Designing a minibinder against interleukin-1 receptor accessory protein

The target was an Ig-like C2-type domain of human interleukin-1 receptor accessory protein. The site comprised a stretch of β-sheet and its neighboring loops.

Target sequence: PPVIHSPNDHVVYEKEPGEELLIPCTVYFSFLMDSRNEVWWTIDGKKPDDITIDVTINESISHSRTEDETRTQILSIKKVTSEDLKRSYVCHARSAKGEVAKAAKVK

Starting binder, 85 residues: HLSREELERLLEVAVPEAERAIRAIARRRGVEPNLVDIASIEGDAVRVVFQVDNLSIDAVFDDEAELRRFFRRLRRRFGGESDSD

A model of the two together, with the target as the first chain:
Amino acid sequence: PPVIHSPNDHVVYEKEPGEELLIPCTVYFSFLMDSRNEVWWTIDGKKPDDITIDVTINESISHSRTEDETRTQILSIKKVTSEDLKRSYVCHARSAKGEVAKAAKVK
Amino acid sequence: HLSREELERLLEVAVPEAERAIRAIARRRGVEPNLVDIASIEGDAVRVVFQVDNLSIDAVFDDEAELRRFFRRLRRRFGGESDSD
């Protein structure tokens, strides 16, 4: 199954309205570039495209000498509102071996 | 552990593989490809680094078959073959 390295229980994203919010969804997969490997964010249970706030998703893929793959999707809100700080931000990962999810701690 | 000659041969494979992937992804996303400084020898391996649109790649290889497999899969996933219109 995939392993979510970020978000994690050790990081709390404390922000004031007007600040930038950046949350990485960093996921480790055992099988490089397998077509069944998926990473995605939800905000209050919805896809970022289905929500009215201005959210940007930047994705990176890294690989080093092994069959492993690390994917990161960085969720970015340039100027958070107080309402944004109350939303649920969940990082999801799925592979052929299973599905995992982890919510970011935002205050 | 690759010799310098082996690293240079791997780099000679890496560049066209990366260029093909960059062009395929760029075409699919409607952006211009950037093919400058996308691969280099770093230590005892070849490193490929590039960005197309909002996708960034940073991969390190010391084996030609693995490099070819990585880029074949990358093209399938992001270069149009994996996207059902």
């Amino acid at each position: 199954p995939p392993v979510i390295h970020s978000p994690n229980d050790h990081v709390v994203y404390e922000k004031e309205p007007g600040e930038e919010l950046l949350i990485p969804c960093t996921v480790y997969f055992s099988f490089l570039m397998d077509s069944r490997n998926e990473v995605w964010w939800t905000i209050d249970g919805k896809k970022p495209d289905d929500i009215t706030i201005d959210v940007t998703i930047n994705e990176s893929i890294s690989h080093s000498r092994t069959e492993d793959e690390t994917r990161t999707q960085i969720l970015s809100i340039k100027k958070v509102t107080s309402e944004d700080l109350k939303r649920s931000y969940v990082c999801h990962a799925r592979s052929a071996k299973g599905e995992v999810a982890k919510a970011a701690k935002v205050k | 552990h690759l010799s310098r000659e082996e690293l240079e041969r791997l780099l000679e494979v890496a560049v066209p593989e990366a260029e093909r992937a960059i062009r395929a992804i760029a075409r699919r996303r409607g952006v211009e490809p950037n093919l400058v400084d996308i691969a280099s020898i770093e230590g005892d391996a070849v490193r490929v680094v590039f960005q197309v649109d909002n996708l960034s790649i940073d991969a390190v290889f010391d084996d030609e078959a693995e490099l070819r497999r990585f880029f074949r899969r990358l093209r399938r996933r992001f270069g149009g073959e994996s996207d059902s219109d």

All structures and effects on binding were computed, not measured. Each step modified the best design so far, called the parent sequence. Residues belong to the binder unless assigned to the target.

Step 1 put L55K in strand 3 of a binder that had no reliable placement on the target. The substitution was predicted to reduce binding. The placement stayed uncertain, leaving no contacts to explain why.

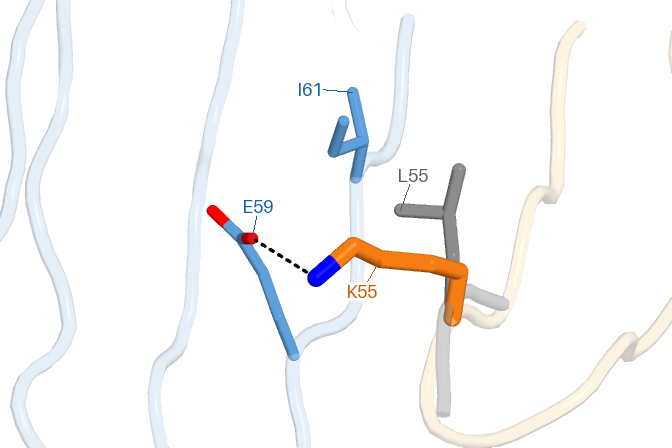
L55K, with the old side chain gray, the new one orange, and target E59 and I61 blue. Each close-up shows one of several predicted models, with close polar atoms joined by dashes; a bond that most other predictions lack is treated as absent in the text.

Step 2 tried N54D in a loop, again with no known contacts. Modelled binding persisted about unchanged. No trustworthy pose emerged, and the starting sequence was retained.

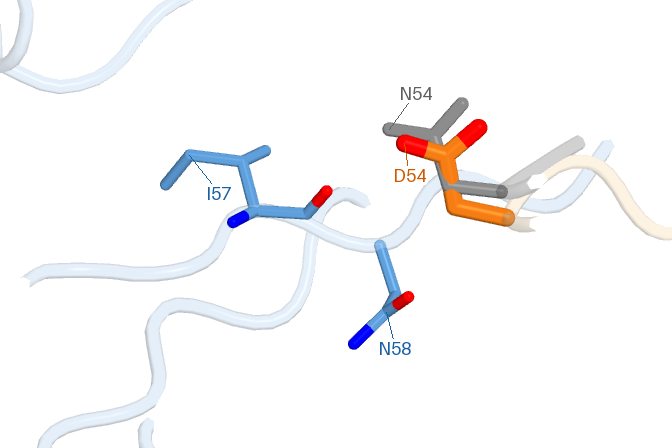
N54D with target I57 and N58.

Step 3 applied A45Y+F61N+R73Y to strand 2, strand 3 and helix 2 of the still unplaced binder. The predicted interaction suffered. With neither pose reliable, the cause was unclear.

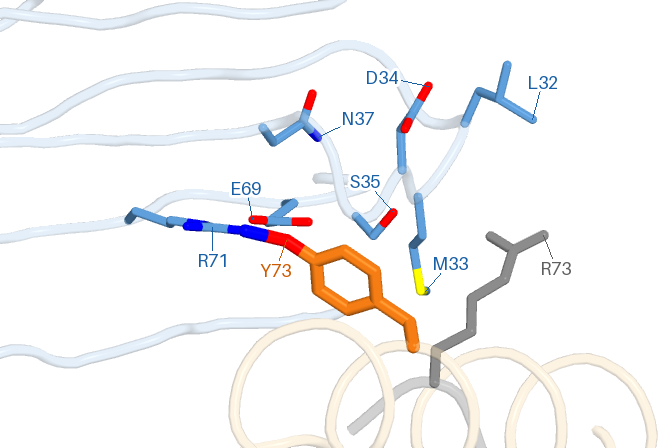
R73Y with target L32, M33, E69 and R71.

Step 4, D37N+E66D+R73E, changed one loop position and two in helix 2. It left a stronger predicted binder, which became the parent sequence. A credible pose now appeared: D66 hydrogen-bonded to target H63 and E73 lay against target M33, while N37 made no consistent contact. Helix 2 may have settled the docking, although no single substitution could be credited.

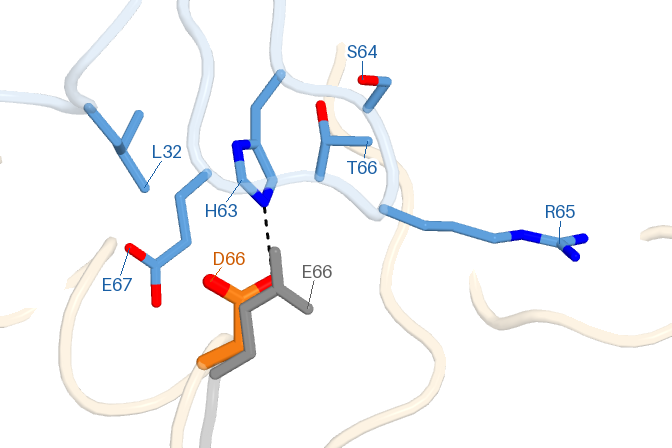
E66D with target L32, H63 and R65.

Step 5 made S56T in strand 3, where serine paired its backbone with target E59 and I61 and touched target S60. The variant was expected to bind about as strongly as before and was not kept. Threonine made the same contacts, presumably because the pairing relied on main-chain atoms.

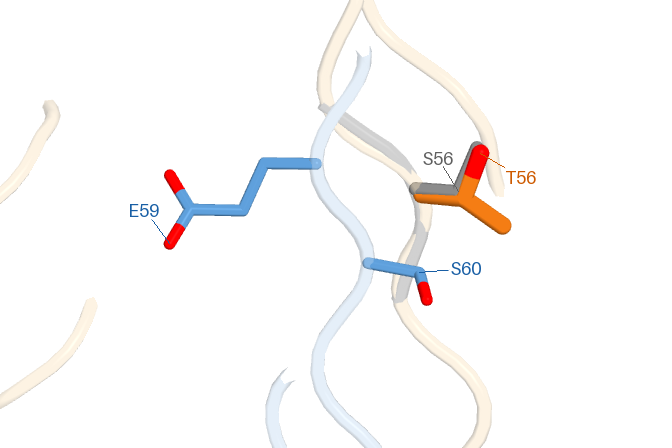
S56T with target E59 and S60.

Step 6 combined V15R+S56T+D66Q. V15, in helix 1, had no stable target contact, S56 paired with the target strand, and D66 bonded to target H63. The modelled complex appeared less stable than that of the parent sequence. Q66 kept the hydrogen bond and reached target L32, but F70 left target H63 and L55 left target I61. That lost packing may have outweighed the gains.

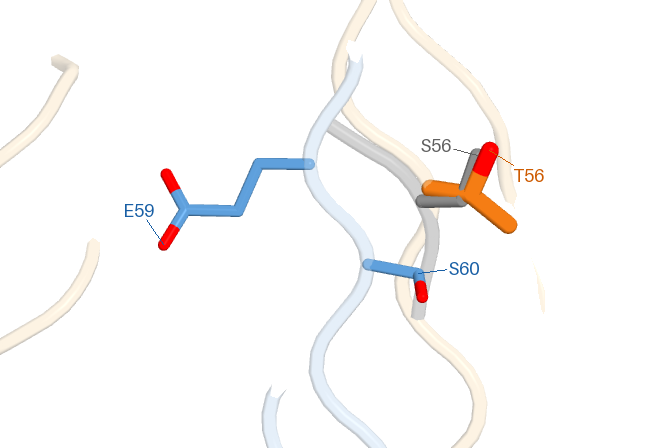
S56T beside target E59 and S60.

Step 7 introduced F78E in helix 2, where phenylalanine rested on target I61. It was predicted to enhance binding and was carried forward. E78 formed a salt bridge with target R71, and R29 gained one with target E59. These pairings probably outweighed the cost of bringing E78 close to the likewise acidic target E59.

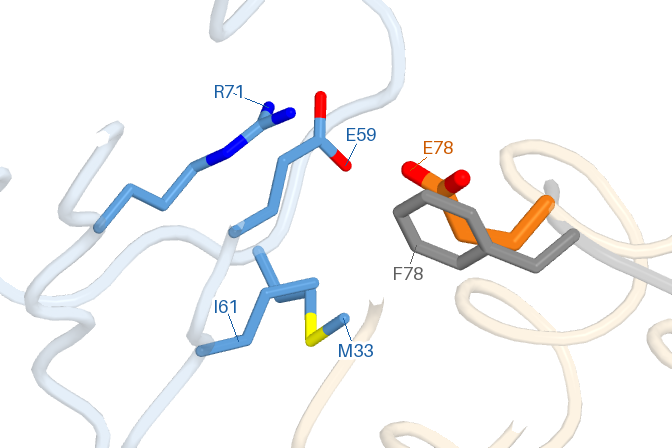
F78E with target E59, I61 and R71.

Step 8 tried S56T+V60I+D66E. S56 and V60 paired with the target backbone, and D66 bonded to target H63 near acidic target E67. Computed binding strengthened, and all three entered the parent sequence. T56 preserved the pairing, the I60 backbone gained a bond to target H63, and E66 kept its bond while reaching target L32. Since S56T alone had been neutral, the other substitutions were the likelier contributors.

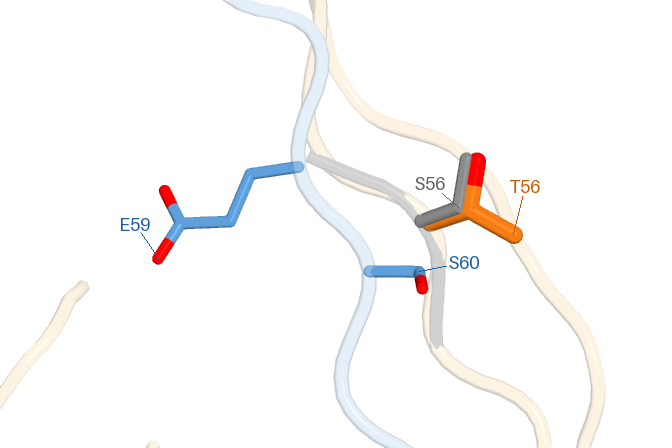
S56T near target E59 and S60.

Step 9 made R77N in helix 2. The arginine lay against target M33, bonded to the backbone of target D34 and formed a salt bridge with target E69. The predicted interaction suffered badly. N77 contacted only target S35, suggesting that a short, neutral amide could replace neither arginine's aliphatic stem nor its charge.

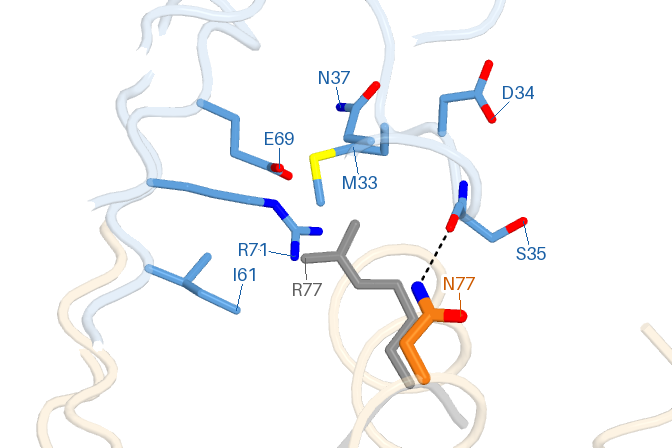
R77N with target M33, D34, S35 and E69.

Step 10 placed T56N at the residue paired with target E59 and I61. It left a far weaker predicted binder, with no dependable pose. Asparagine's modest strand propensity may have disturbed the pairing, but there were no contacts to confirm this.

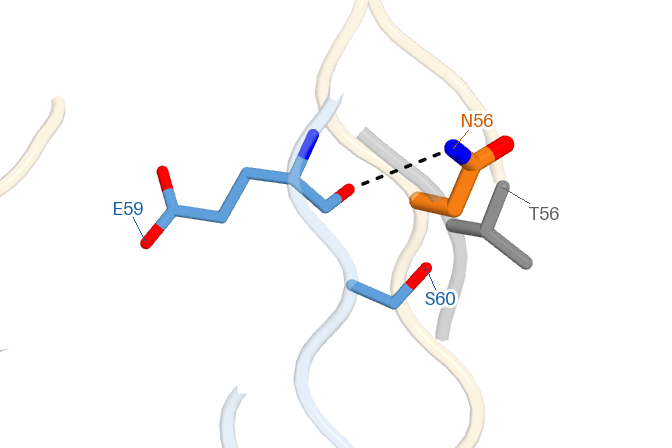
T56N with target E59 and S60.

Step 11, E66M+E73Y+E78V, replaced glutamates that contacted target L32 and H63, target M33, and target I61 and R71, respectively. The variant was expected to bind much more weakly. M66 spread over target L32, M33 and H63, and Y73 bonded to target R71, but V78 only grazed target I61. Losing the salt bridge at 78 and the hydrogen bond at 66 plausibly cost more than the new packing supplied.

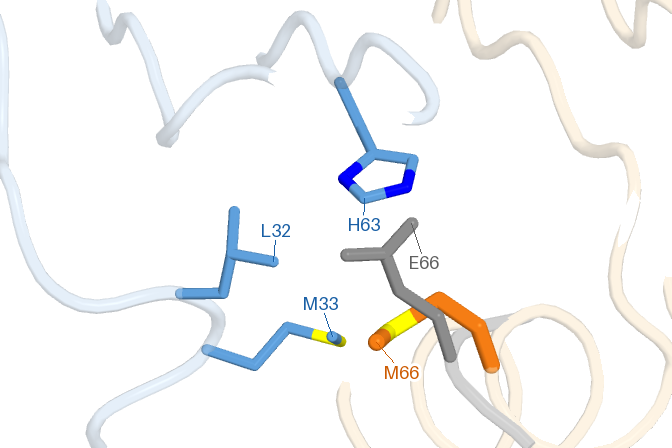
E66M with target L32, M33 and H63.

Step 12 combined I57V+A65E+E66Q. I57 touched target I61, A65 had no regular partner, and E66 engaged target L32 and H63. The modelled complex appeared far less stable. V57 scarcely reached target I61, E65 found no partner, and Q66 still bonded to target H63, while N54 lost target I57 and N58. Loosening there, or removing the charge at 66, may have contributed.

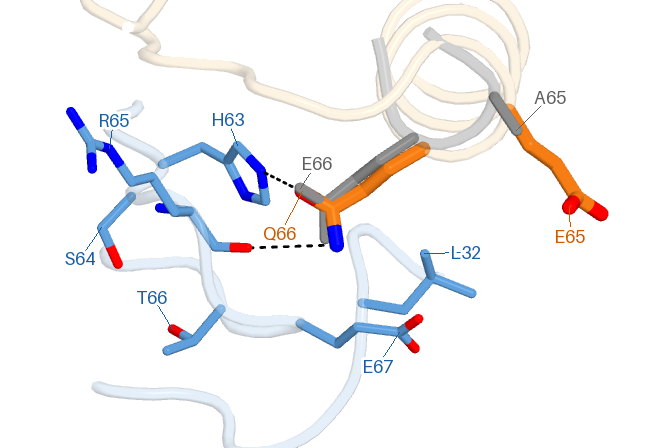
A65E+E66Q with target L32, H63 and R65.

Step 13 applied V31A+D58N+E78F. Loop residue V31 had no lasting target contact, D58 paired with the backbone of target I61 and H63, and E78 bridged to target R71. The set was predicted to reduce binding sharply, and the pose became unreliable. Reversing step 7 probably hurt, though the other substitutions may have too.

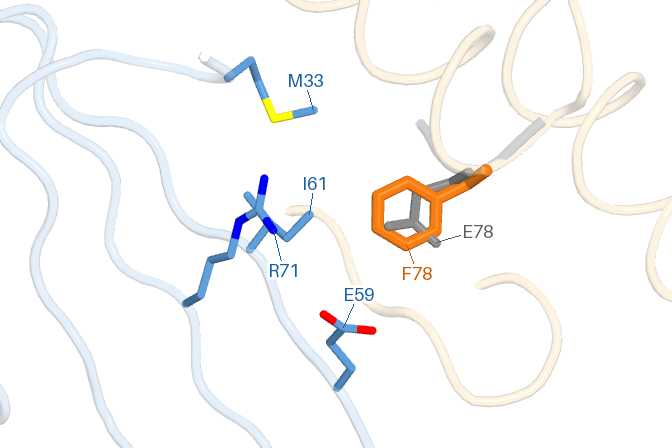
E78F with target E59, I61 and R71.

Step 14 tried I60T+E66H+F70W. I60 and E66 both bonded to target H63, and F70 nestled among target L32, M33, I61 and H63. Computed binding weakened. T60 extended the backbone pairing to target R65, but H66 disengaged and W70 lost target L32, suggesting a poorer seat for helix 2.

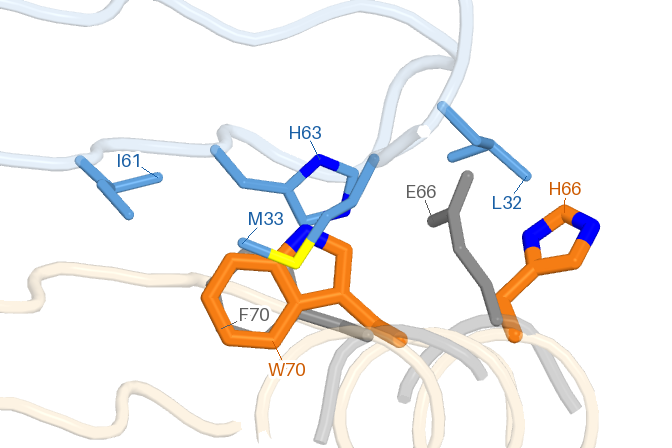
E66H+F70W with target L32, M33, I61 and H63.

Step 15 made N54Y+I60N+E78K. N54 contacted target I57 through E59, I60 paired with target H63, and E78 bridged to target R71. The predicted interaction suffered heavily. Y54 and N60 retained their backbone pairing, while K78 bridged to target E59 but faced the positive charge of target R71. That repulsion, along with E66 losing its bond to target H63, offered a possible explanation.

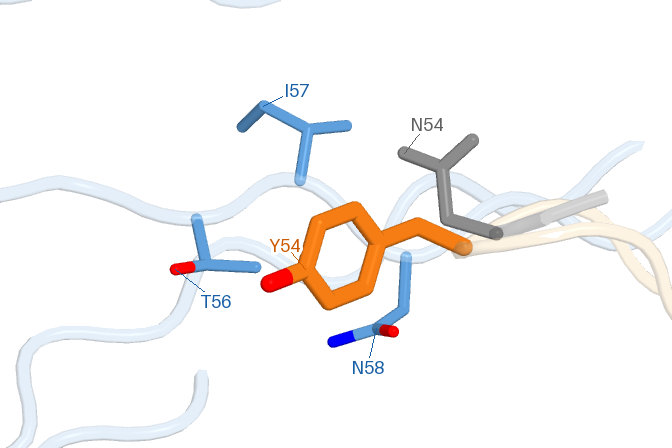
N54Y with target T56, I57 and N58.

Step 16 combined V15R+I57V+E66D. V15 had no regular partner, I57 touched target I61, and E66 engaged target L32 and H63. This left a far stronger predicted binder, the new parent sequence. R15 made no consistent contact, V57 just brushed target I61, and D66 kept the bond to target H63. Elsewhere, R69 gained packing against target L32 and a salt bridge with target D68, and R76 bonded to the backbone of target M33. The shorter acid perhaps let helix 2 seat better, but its effect was not isolated, and both accompanying substitutions had appeared in losing combinations.

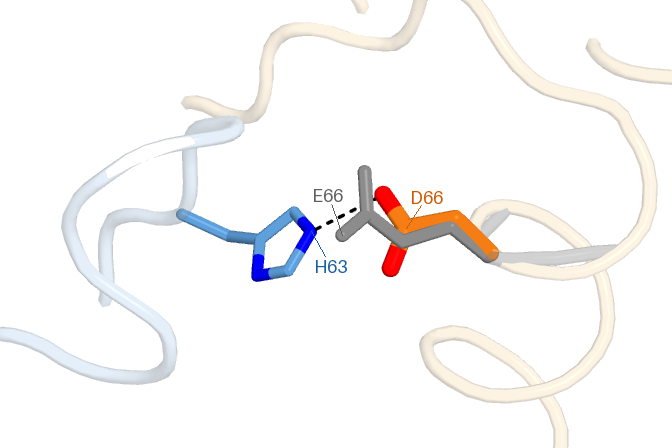
E66D with target H63, the old binder superimposed on the new pose.

Step 17 applied D66L+R69T+F70Q to the helix face contacting target L32, M33, H63 and D68. The variant was expected to bind far more weakly. L66 touched target H63 without a hydrogen bond, T69 met target M33 but lacked the salt bridge, and Q70 retained only target H63. E73 and L74 also left target M33, so polar and hydrophobic losses probably compounded.

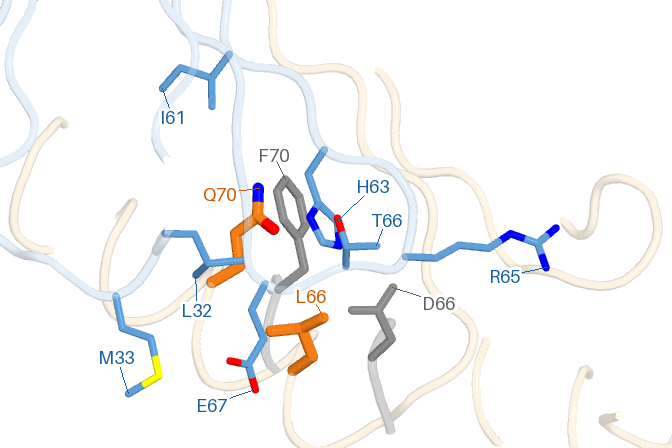
D66L+F70Q with target L32, M33 and H63.

Step 18 made T56F, where threonine paired with target E59 and I61 and touched target S60. The modelled complex appeared far less stable than that of the parent sequence. F56 kept those contacts, although L55 left target S60 and R69 left target L32. The bulky ring may have shifted the binder, but the contacts did not readily explain so large a drop.

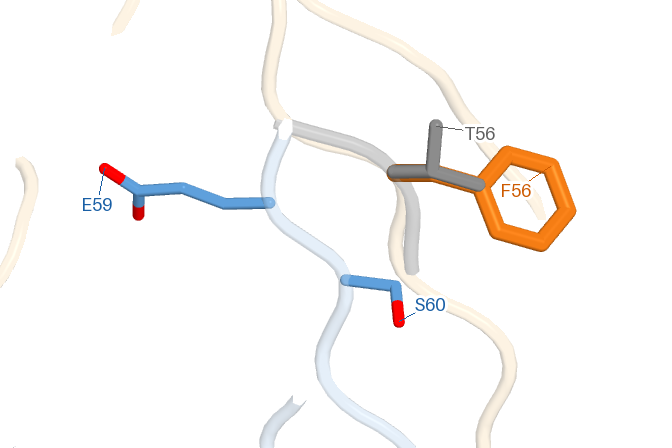
T56F with target E59 and S60.

The best design came from step 16 and carried V15R+D37N+S56T+I57V+V60I+E66D+R73E+F78E. It had a confidently modelled interface and was predicted to bind far better than the start.

Final sequence: HLSREELERLLEVARPEAERAIRAIARRRGVEPNLVNIASIEGDAVRVVFQVDNLTVDAIFDDEADLRRFFRELRRREGGESDSD

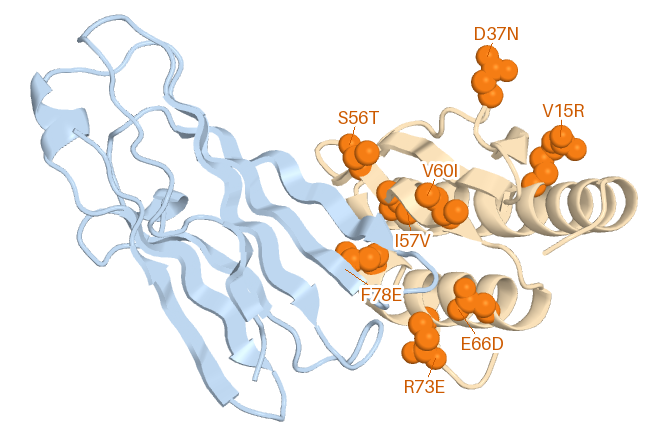
The final complex, with the target pale blue, the binder pale orange, and side chains differing from the start as orange spheres.

Overall, the predictions favored a binder that joined the target's sheet and laid a helix alongside. N54, T56, D58 and I60 paired with the backbone of target E59, I61 and H63, supported by hydrophobic L55 and F61 and a salt bridge from D62 to target R65. Position 56 suited a small hydroxyl side chain, serine or threonine, but not asparagine or phenylalanine.

On helix 2, the predictions favored F70, E73 and L74 over the patch around target M33, an acid at 66 bonding to target H63, and arginines at 69 and 77 that combined packing with salt bridges to target D68 and E69. Glutamate was preferred at 78, although in the final model it lay against target I61 without its earlier salt bridge. The clearest helix substitution to avoid was R77N. Removing the acids at 66 or 78, or replacing F70, also lowered predicted binding, though these were tested only alongside other substitutions.